# Fitting a minibinder to a HIT family protein

How do you hold on to a protein surface that is partly greasy and partly charged? That is the problem posed by our target, a HIT family protein from Schlegelella aquatica. At this site, leucine, valine and proline lie close to several glutamates. A binder has to cover the hydrocarbon while leaving the carboxylates either water or a polar partner.

Here is the target: MRLADCELCLQPGGLPVWEGAAWRIVRVADPSFPAFYRVISRAHHREWTDVPPGERRVGMALVEAVEEALRSLLPESKINLASFGNVVAHVHWHVMARFAWDSHFPQPLWGLAQREADEAHLESLVRLLPALDQAVRQAASQAVASSGA

And here is our starting minibinder, 70 residues long: RRLSLARQYEEALRIALRKSPEEAIELARIYRRSQREDPASRIVEIVLDERSNRIFLYYADGSARIIRLA

Folding the sequences together gives this model.
Amino acid sequence: MRLADCELCLQPGGLPVWEGAAWRIVRVADPSFPAFYRVISRAHHREWTDVPPGERRVGMALVEAVEEALRSLLPESKINLASFGNVVAHVHWHVMARFAWDSHFPQPLWGLAQREADEAHLESLVRLLPALDQAVRQAASQAVASSGA
Amino acid sequence: RRLSLARQYEEALRIALRKSPEEAIELARIYRRSQREDPASRIVEIVLDERSNRIFLYYADGSARIIRLA
Repeated sequence: MRLADCELCLQPGGLPVWEGAAWRIVRVADPSFPAFYRVISRAHHREWTDVPPGERRVGMALVEAVEEALRSLLPESKINLASFGNVVAHVHWHVMARFAWDSHFPQPLWGLAQREADEAHLESLVRLLPALDQAVRQAASQAVASSGA
Repeated sequence: RRLSLARQYEEALRIALRKSPEEAIELARIYRRSQREDPASRIVEIVLDERSNRIFLYYADGSARIIRLA
């Protein structure tokens, strides 16, 4: 189901990384949080438990796969997992690699900025983005193959 | 709400012209070159971060480039 006034029905929600039957994964173009992904339901569902149980299982496996891919390349990061929906009521999970040097740590992404992010660390992370996307892509494909089998 | 790439470019260019004309020229050169590239090599998103005086250029291949304003 698609709703004509839903941002995530009309737009990808970020830079495309991976596409599956019931879910897609995008990376959010956010200067403060370069390693920031979303696992988005392809069909419009307002609430998590509106998603069919089998699709929910795949969705959570994808969330886990994204986290593991990020941790493998960014072992010093603190992963944040979140699903809200107050602005866009279409099921999506945020998966973010956070760092003590980022502009907001330990605040959530909607909190007050705490510092200027360390420039050298930020630039190193930005250079890693293609490798991060590839790791996410591979982990997502693996997770679906394991679930569908 | 996400602006179109053209609108993102126009906004970034307007700010860059005011703050750092040399970097605005560089932004314009990079953007025009990108419009001639294969889709897989093009800029797909431009984000101006005014707090840090940076422009982030995101490419279809997942890479990014940073232009620092003065």

Every structure and every effect I describe comes from comparing computer predictions, and none has been measured.

The binder presents three strands to the target. On the first, Glu45 rests against target Ala29, while Val47 and Asp49 meet target Pro31. In the following loop, Arg51 hydrogen-bonds to target Ser32. On the second strand, Phe56 also meets Pro31, and Tyr58 lies against target Leu15 and Ala29. On the third, the Gly62 backbone hydrogen-bonds to target Arg27, and Arg68 forms a salt bridge with target Glu119.

A script chooses the changes. Each mutant is built from, and compared with, the best design so far, which I call the current lead.

## I66N

It seems that I66N, placed in the starting design, is unfavorable to predicted binding. Binder Ile66, on the third strand, only grazes Glu123 and Val126 of a target helix. With asparagine there, the mutant has no reliable placement on the target. Perhaps even a light hydrophobic contact is worth having, or perhaps the strand misses a β-branched residue. We keep isoleucine.

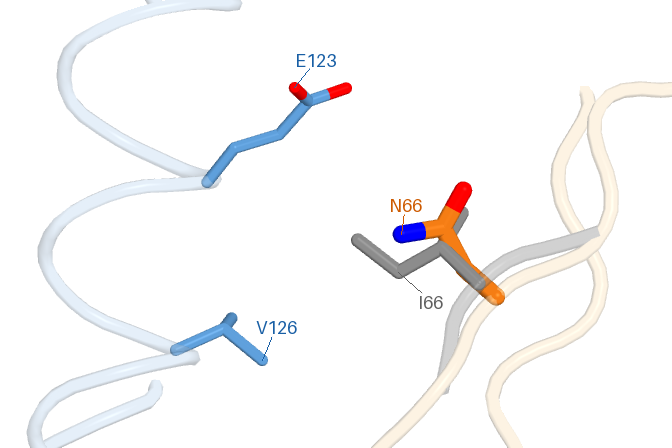
I66N near target Glu123 and Val126, with the mutant laid onto the earlier pose, the old side chain gray, the new one orange and target residues blue. These views use one predicted model apiece and draw its polar contacts as dashes; the description keeps to bonds found in a majority of the models.

## R2Q/R54L/I66S

Computed for R2Q/R54L/I66S: weaker binding to the target. All three original residues make only glancing contacts: Arg2 with target Glu7, Arg54 with Glu119 and Leu122, and Ile66 as before. The new pose is uncertain. We again have a polar residue at 66, but we also remove two positive charges near glutamates, so I cannot single out a cause. The starting design stays.

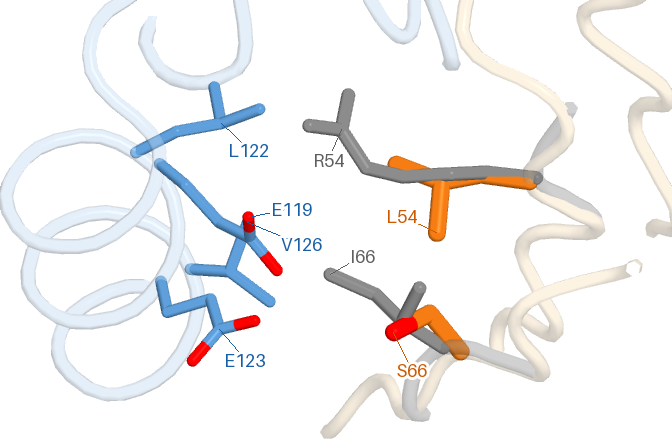
R54L and I66S laid onto the earlier pose, near target Glu119, Leu122, Glu123 and Val126.

## R51I

Now R51I, and its predicted consequence for complex formation: a loss. The binder's loop arginine hydrogen-bonds to target Ser32, which an isoleucine side chain cannot do. That may be the reason, although the mutant docks too uncertainly for us to read its contacts. Arg51 is retained.

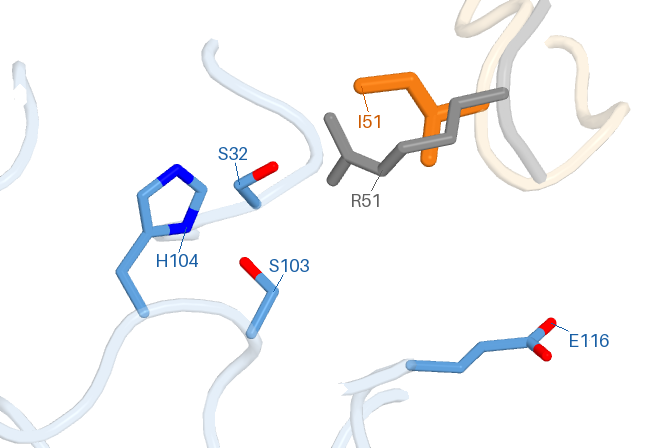
R51I with target Ser32, Ser103, His104 and Glu116.

## F56W

With F56W, the binder is predicted to grip the target far better. On the second strand, phenylalanine packs against target Pro31. Tryptophan keeps that contact and also reaches Leu122 and Val126, so its larger ring spans the gap from a target loop to a target helix. Meanwhile, binder Arg51 gives up its bond to Ser32 and settles against target Ala113.

This is a single change, so it earns the credit, and the likely explanation is that the indole buries more hydrophobic surface. The mutant becomes the current lead.

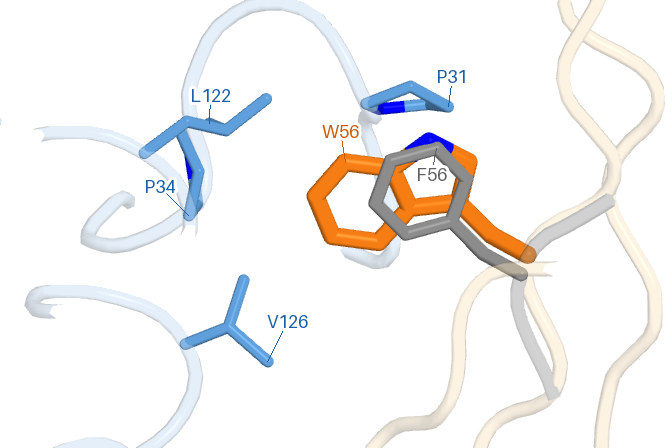
F56W among target Pro31, Pro34, Leu122 and Val126.

## E45D

Placed in the current lead, E45D appears strongly unfavorable to predicted binding. Here binder Glu45 just brushes target Leu15 and Ala29, and aspartate brushes only Ala29. The charge is the same, so why the penalty? A shorter chain may offer less hydrocarbon to this nonpolar patch, and aspartate is generally a poor strand former. Still, so small a shift in contacts hardly explains so large an effect. We keep glutamate.

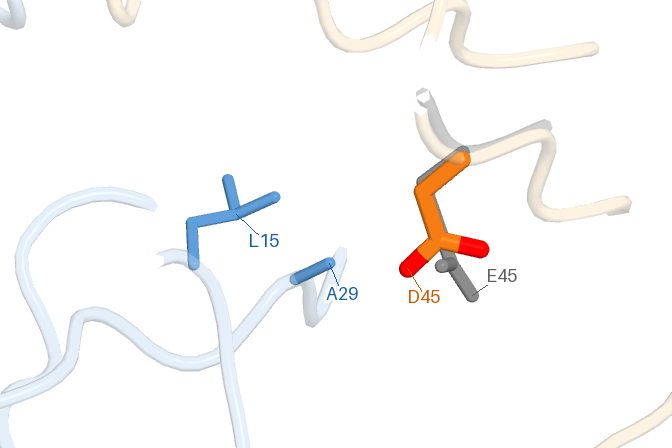
E45D beside target Leu15 and Ala29.

## D49W/W56M/D61L

Computed for D49W/W56M/D61L: much weaker binding. In the current lead, Asp49 and Trp56 both pack on target Pro31, and loop residue Asp61 skims target Pro130. The mutant finds no dependable pose. Flexible methionine may be a poor substitute for a broad, rigid ring, and tryptophan at 49 may crowd the proline, but these possibilities are not separated. None of the changes is kept.

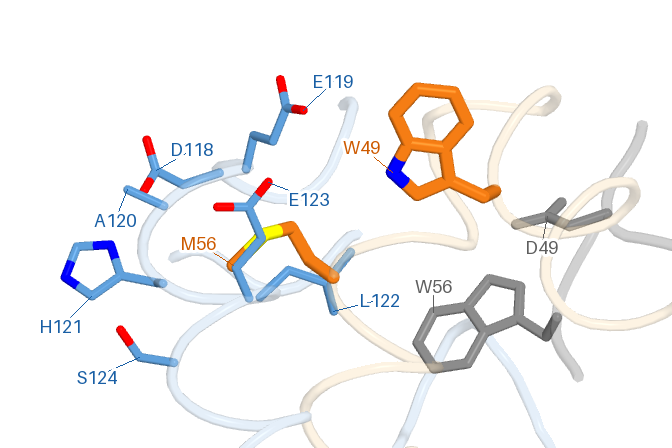
D49W and W56M laid onto the earlier pose, with the target stretch from Asp118 to Ser124.

## E45L/D49E/I66L

For E45L/D49E/I66L, the expected consequence for complex formation is a large loss. These look like modest changes to the binder: leucine facing target Leu15 and Ala29, a longer acid at Pro31, and an isomer of isoleucine near Val126. Yet the model can no longer place the binder with confidence. Shape may matter as much as chemical class, though the contacts do not tell us where. The current lead stands.

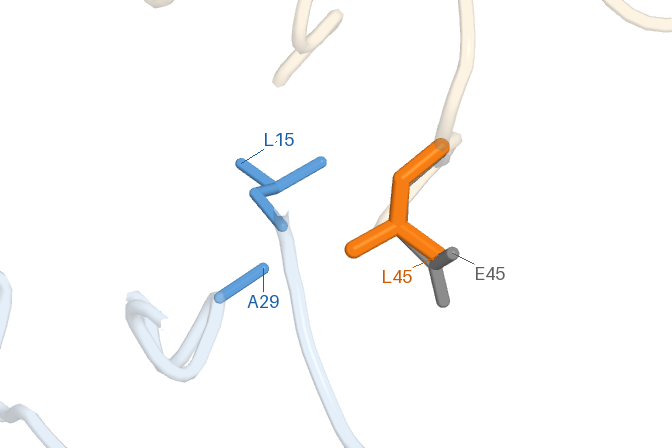
E45L beside target Leu15 and Ala29.

## D49V/R54K/Y58F

With D49V/R54K/Y58F, the modelled grip is far worse. The binder loses an acid at target Pro31, swaps guanidinium for an amine near Glu116, Glu119 and Leu122, and drops the hydroxyl from the ring lying on Leu15 and Ala29. No trustworthy pose emerges. Each change removes some hydrogen-bonding capacity, but which of them matters is unresolved, and we discard all three.

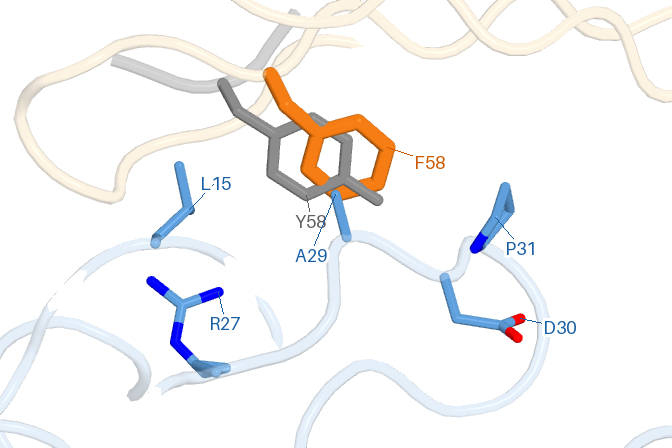
Y58F with target Leu15, Arg27, Ala29, Asp30 and Pro31.

## V47T/R51N/R68H

It seems that V47T/R51N/R68H is highly unfavorable to predicted binding. In the current lead, Val47 packs on target Pro31, Arg51 on Ala113, and Arg68 forms salt bridges with Glu119 and Glu123. Threonine brings a hydroxyl to a hydrophobic contact, asparagine has less reach, and histidine is shorter and mostly neutral. Any of these could account for the mutant's ill-defined pose. We leave it behind.

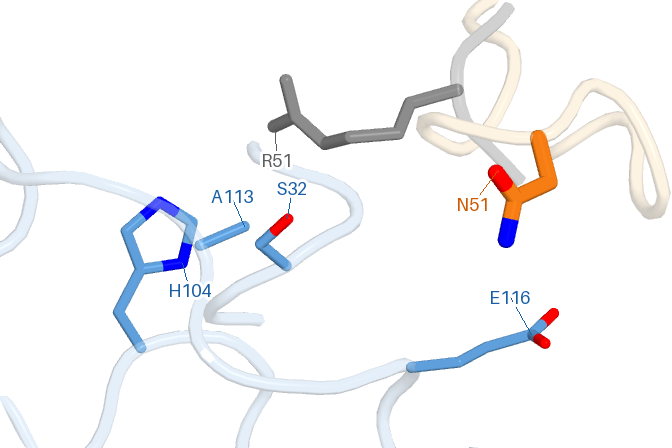
R51N with target Ser32, His104, Ala113 and Glu116.

## E45S/S52D/R68N

Computed for E45S/S52D/R68N: much weaker binding, with no convincing placement. Serine shortens the binder side chain facing target Leu15 and Ala29. Aspartate puts a negative charge where Ser52 grazes target Glu116, and asparagine cannot reproduce the salt bridges of Arg68. Making the binder more negative opposite an acidic surface is a plausible cause, though it is not isolated here. The current lead is unchanged.

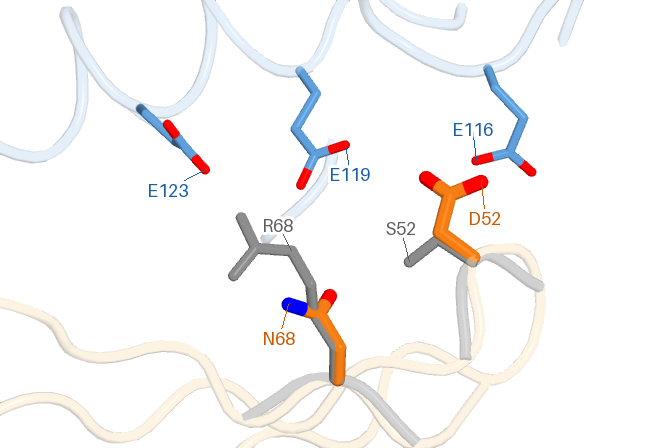
R68N and S52D laid onto the earlier pose, near target Glu116, Glu119 and Glu123.

## S63F

Next is S63F, and its predicted consequence for the complex is a large loss. Binder Ser63, on the third strand, lies just within reach of target Pro130. Aromatic rings often pack well on proline, but this mutant gives no settled pose. The position may simply not suit a bigger side chain. Serine stays.

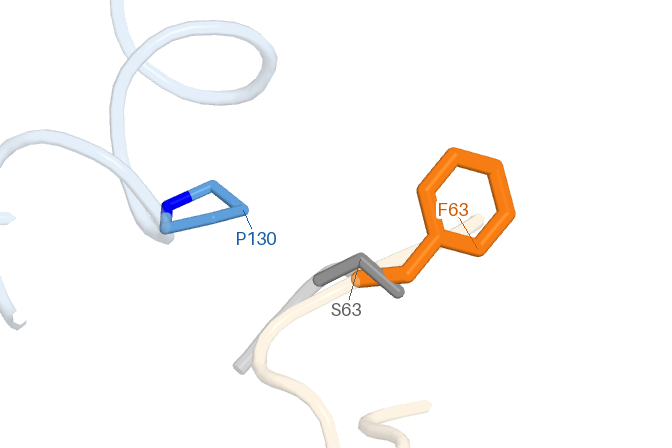
S63F laid onto the earlier pose, near target Pro130.

## A64I

With A64I, the binder is predicted to grip the target worse. Binder Ala64 makes only faint contact with target Val126 and Leu129, whereas isoleucine packs against both. Binder Arg54 even gains a salt bridge with target Glu119. These contacts do not explain the decline, and they remind us that more contact need not mean a better design. We keep alanine.

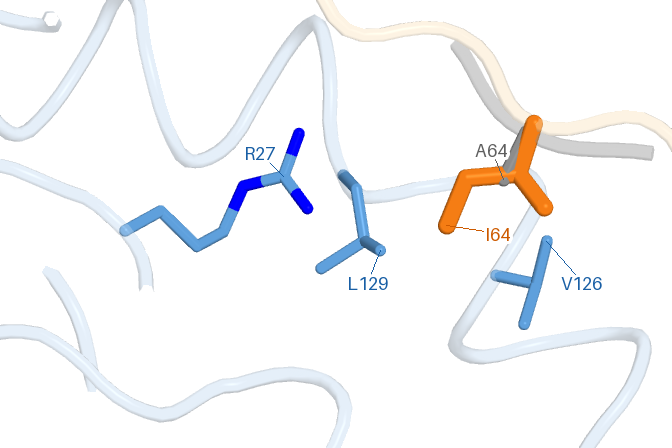
A64I with target Arg27, Val126 and Leu129.

## S4E/Y9I/W56F

In the current lead, S4E/Y9I/W56F looks strongly unfavorable to predicted binding. Binder positions 4 and 9 make no lasting contact with the target, before or after. Phenylalanine at 56 keeps target Pro31 but lets go of Leu122 and Val126. Binder Arg51 also leaves Ala113, and Arg68 loses its bridge to Glu123, while Arg54 gains packing and a bridge at Glu119.

The other changes may contribute, but this mirrors what we saw with F56W alone, making the smaller ring the likely cause. Tryptophan stays.

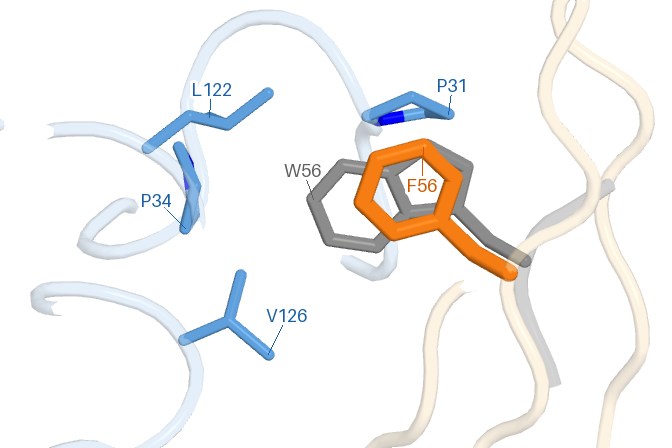
W56F among target Pro31, Pro34, Leu122 and Val126.

## R2S/E45D/W56Y

Computed for R2S/E45D/W56Y: much weaker binding. The binder loses an arginine that skims target Glu7, shortens the acid near Leu15 and Ala29, and puts tyrosine in place of the ring spanning Pro31, Leu122 and Val126. Its position on the target becomes unreliable. Remember that E45D is very costly by itself, so we cannot judge tyrosine from this mutant. Nothing is carried forward.

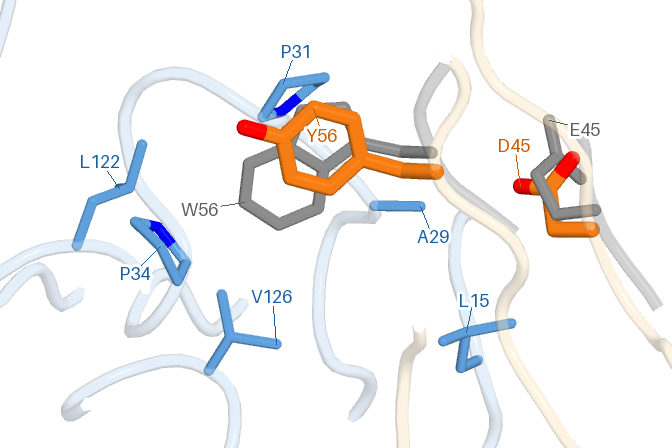
W56Y and E45D with target Leu15, Ala29, Pro31, Pro34, Leu122 and Val126.

## S63Q

For S63Q, the modelled consequence for complex formation is a loss. Binder Gln63 packs against target Pro130, which serine scarcely reaches, so the contacts alone offer no explanation. Taken with S63F, the result suggests that this position prefers a small residue, whether the alternative is polar or aromatic. We retain Ser63.

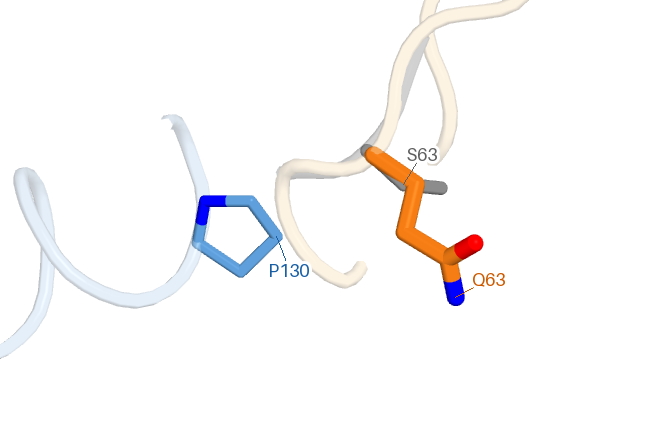
S63Q beside target Pro130.

## S52R/R54Y/W56V

With S52R/R54Y/W56V, the predicted grip is far worse. An arginine appears on the binder near target Glu116, another disappears beside Glu116, Glu119 and Leu122, and valine replaces the tryptophan. The resulting pose cannot be trusted. Valine seems too short to link target Pro31 to the helix, although its effect is mixed with the others. The current lead holds.

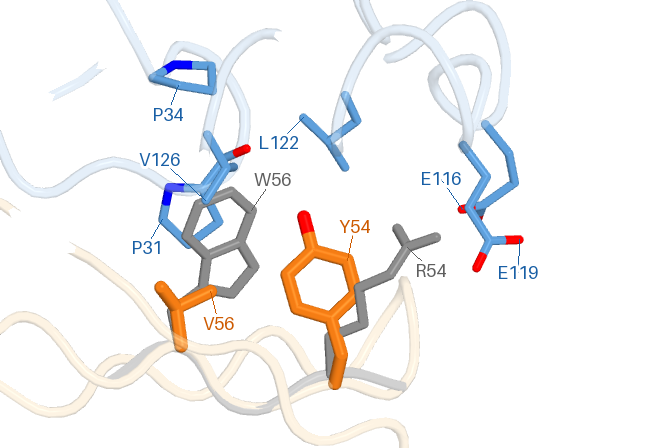
W56V and R54Y laid onto the earlier pose, with target Pro31, Pro34, Glu116, Glu119, Leu122 and Val126.

## S52V/D61F/S63L

It seems that S52V/D61F/S63L is very unfavorable to predicted binding. Three polar binder residues at the rim become hydrophobic, one near target Glu116 and two near Pro130, and the model finds no secure docking. This fits a preference for a small residue at 63, though the other changes could be responsible too. All are dropped.

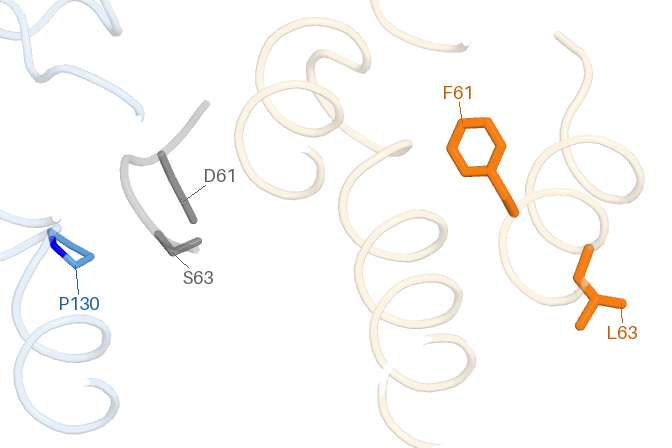
S63L and D61F laid onto the earlier pose, near target Pro130.

## I30A/E37A/I55V

Computed for I30A/E37A/I55V: tighter binding to the target. These changes lie in the binder's second helix, a loop and the second strand, and none makes steady target contact before or after. The new contacts are elsewhere: Arg51 regains its hydrogen bond to target Ser32, Trp56 extends to Pro34, and Arg68 packs against Glu119.

Perhaps smaller side chains let the binding face settle differently, but no individual change can claim the effect. We carry all three into the current lead.

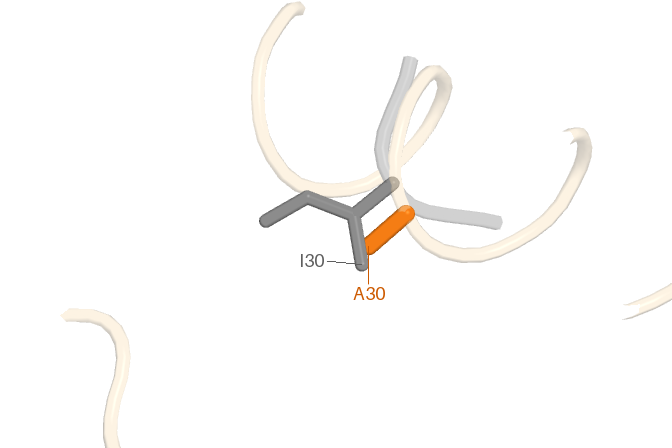
I30A in the binder, with no target residue close enough to be drawn.

## E45V/D49Q/R68Y

Now E45V/D49Q/R68Y, and its predicted consequence for complex formation: a gain. Val45 preserves the packing on target Ala29, and Gln49 that on Pro31, each without the former negative charge. Tyr68 gives up arginine's salt bridges, but packs against target Glu119 and Glu123 and hydrogen-bonds to the latter.

Nearby, binder Ser52 gains a hydrogen bond to target Glu116, while Arg54 packs on Glu116 and bonds to the Ala117 backbone. Arg51 loses its contacts with Ser32 and Ala113. Removing charge from nonpolar contacts may help, and a salt bridge at 68 appears dispensable in this setting. The credit belongs to the combination, which becomes the current lead.

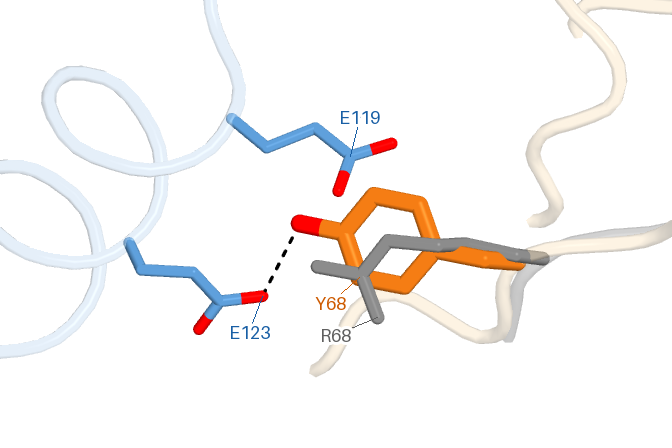
R68Y beside target Glu119 and Glu123.

## The resulting design

The best design overall carries I30A/E37A/E45V/D49Q/I55V/F56W/R68Y. It is predicted to bind far better than the starting design, with a confidently modelled interface.

Its sequence is: RRLSLARQYEEALRIALRKSPEEAIELARAYRRSQRADPASRIVVIVLQERSNRVWLYYADGSARIIYLA

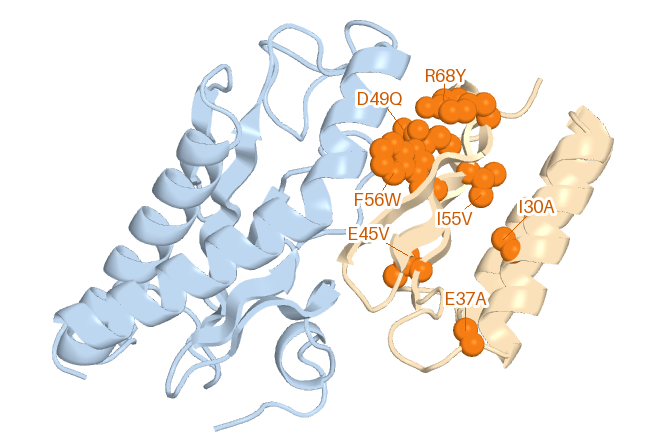
The whole final complex, with the target pale blue, the binder pale orange and the side chains that differ from the start shown as orange spheres.

## What this target wants

Above all, the predictions favor tryptophan at binder position 56, joining target Pro31 and Pro34 to Leu122 and Val126. Around it, the favored design has compact, uncharged packing: Val45 and Tyr58 on target Ala29, the tyrosine also on Leu15, Val47 and Gln49 on Pro31, and Ile66 on Leu122 and Val126. The Gly62 backbone holds target Arg27.

For the acidic edge, the predictions favor hydrogen-bond donors. Binder Ser52 bonds to target Glu116, Arg54 adds a salt bridge there and a bond to the Ala117 backbone, and Tyr68 lies along Glu119 and Glu123. Support for these, and for Val45 and Gln49, comes from combined changes, as does the hint that trimming residues away from the interface can help.

The predictions argue against a smaller side chain at 56, aspartate at 45, isoleucine at 51, a polar residue at 66, and extra bulk at 63 or 64. They favor spanning the hydrophobic center, giving the glutamates polar partners, and keeping the residues near target Leu129 and Pro130 small.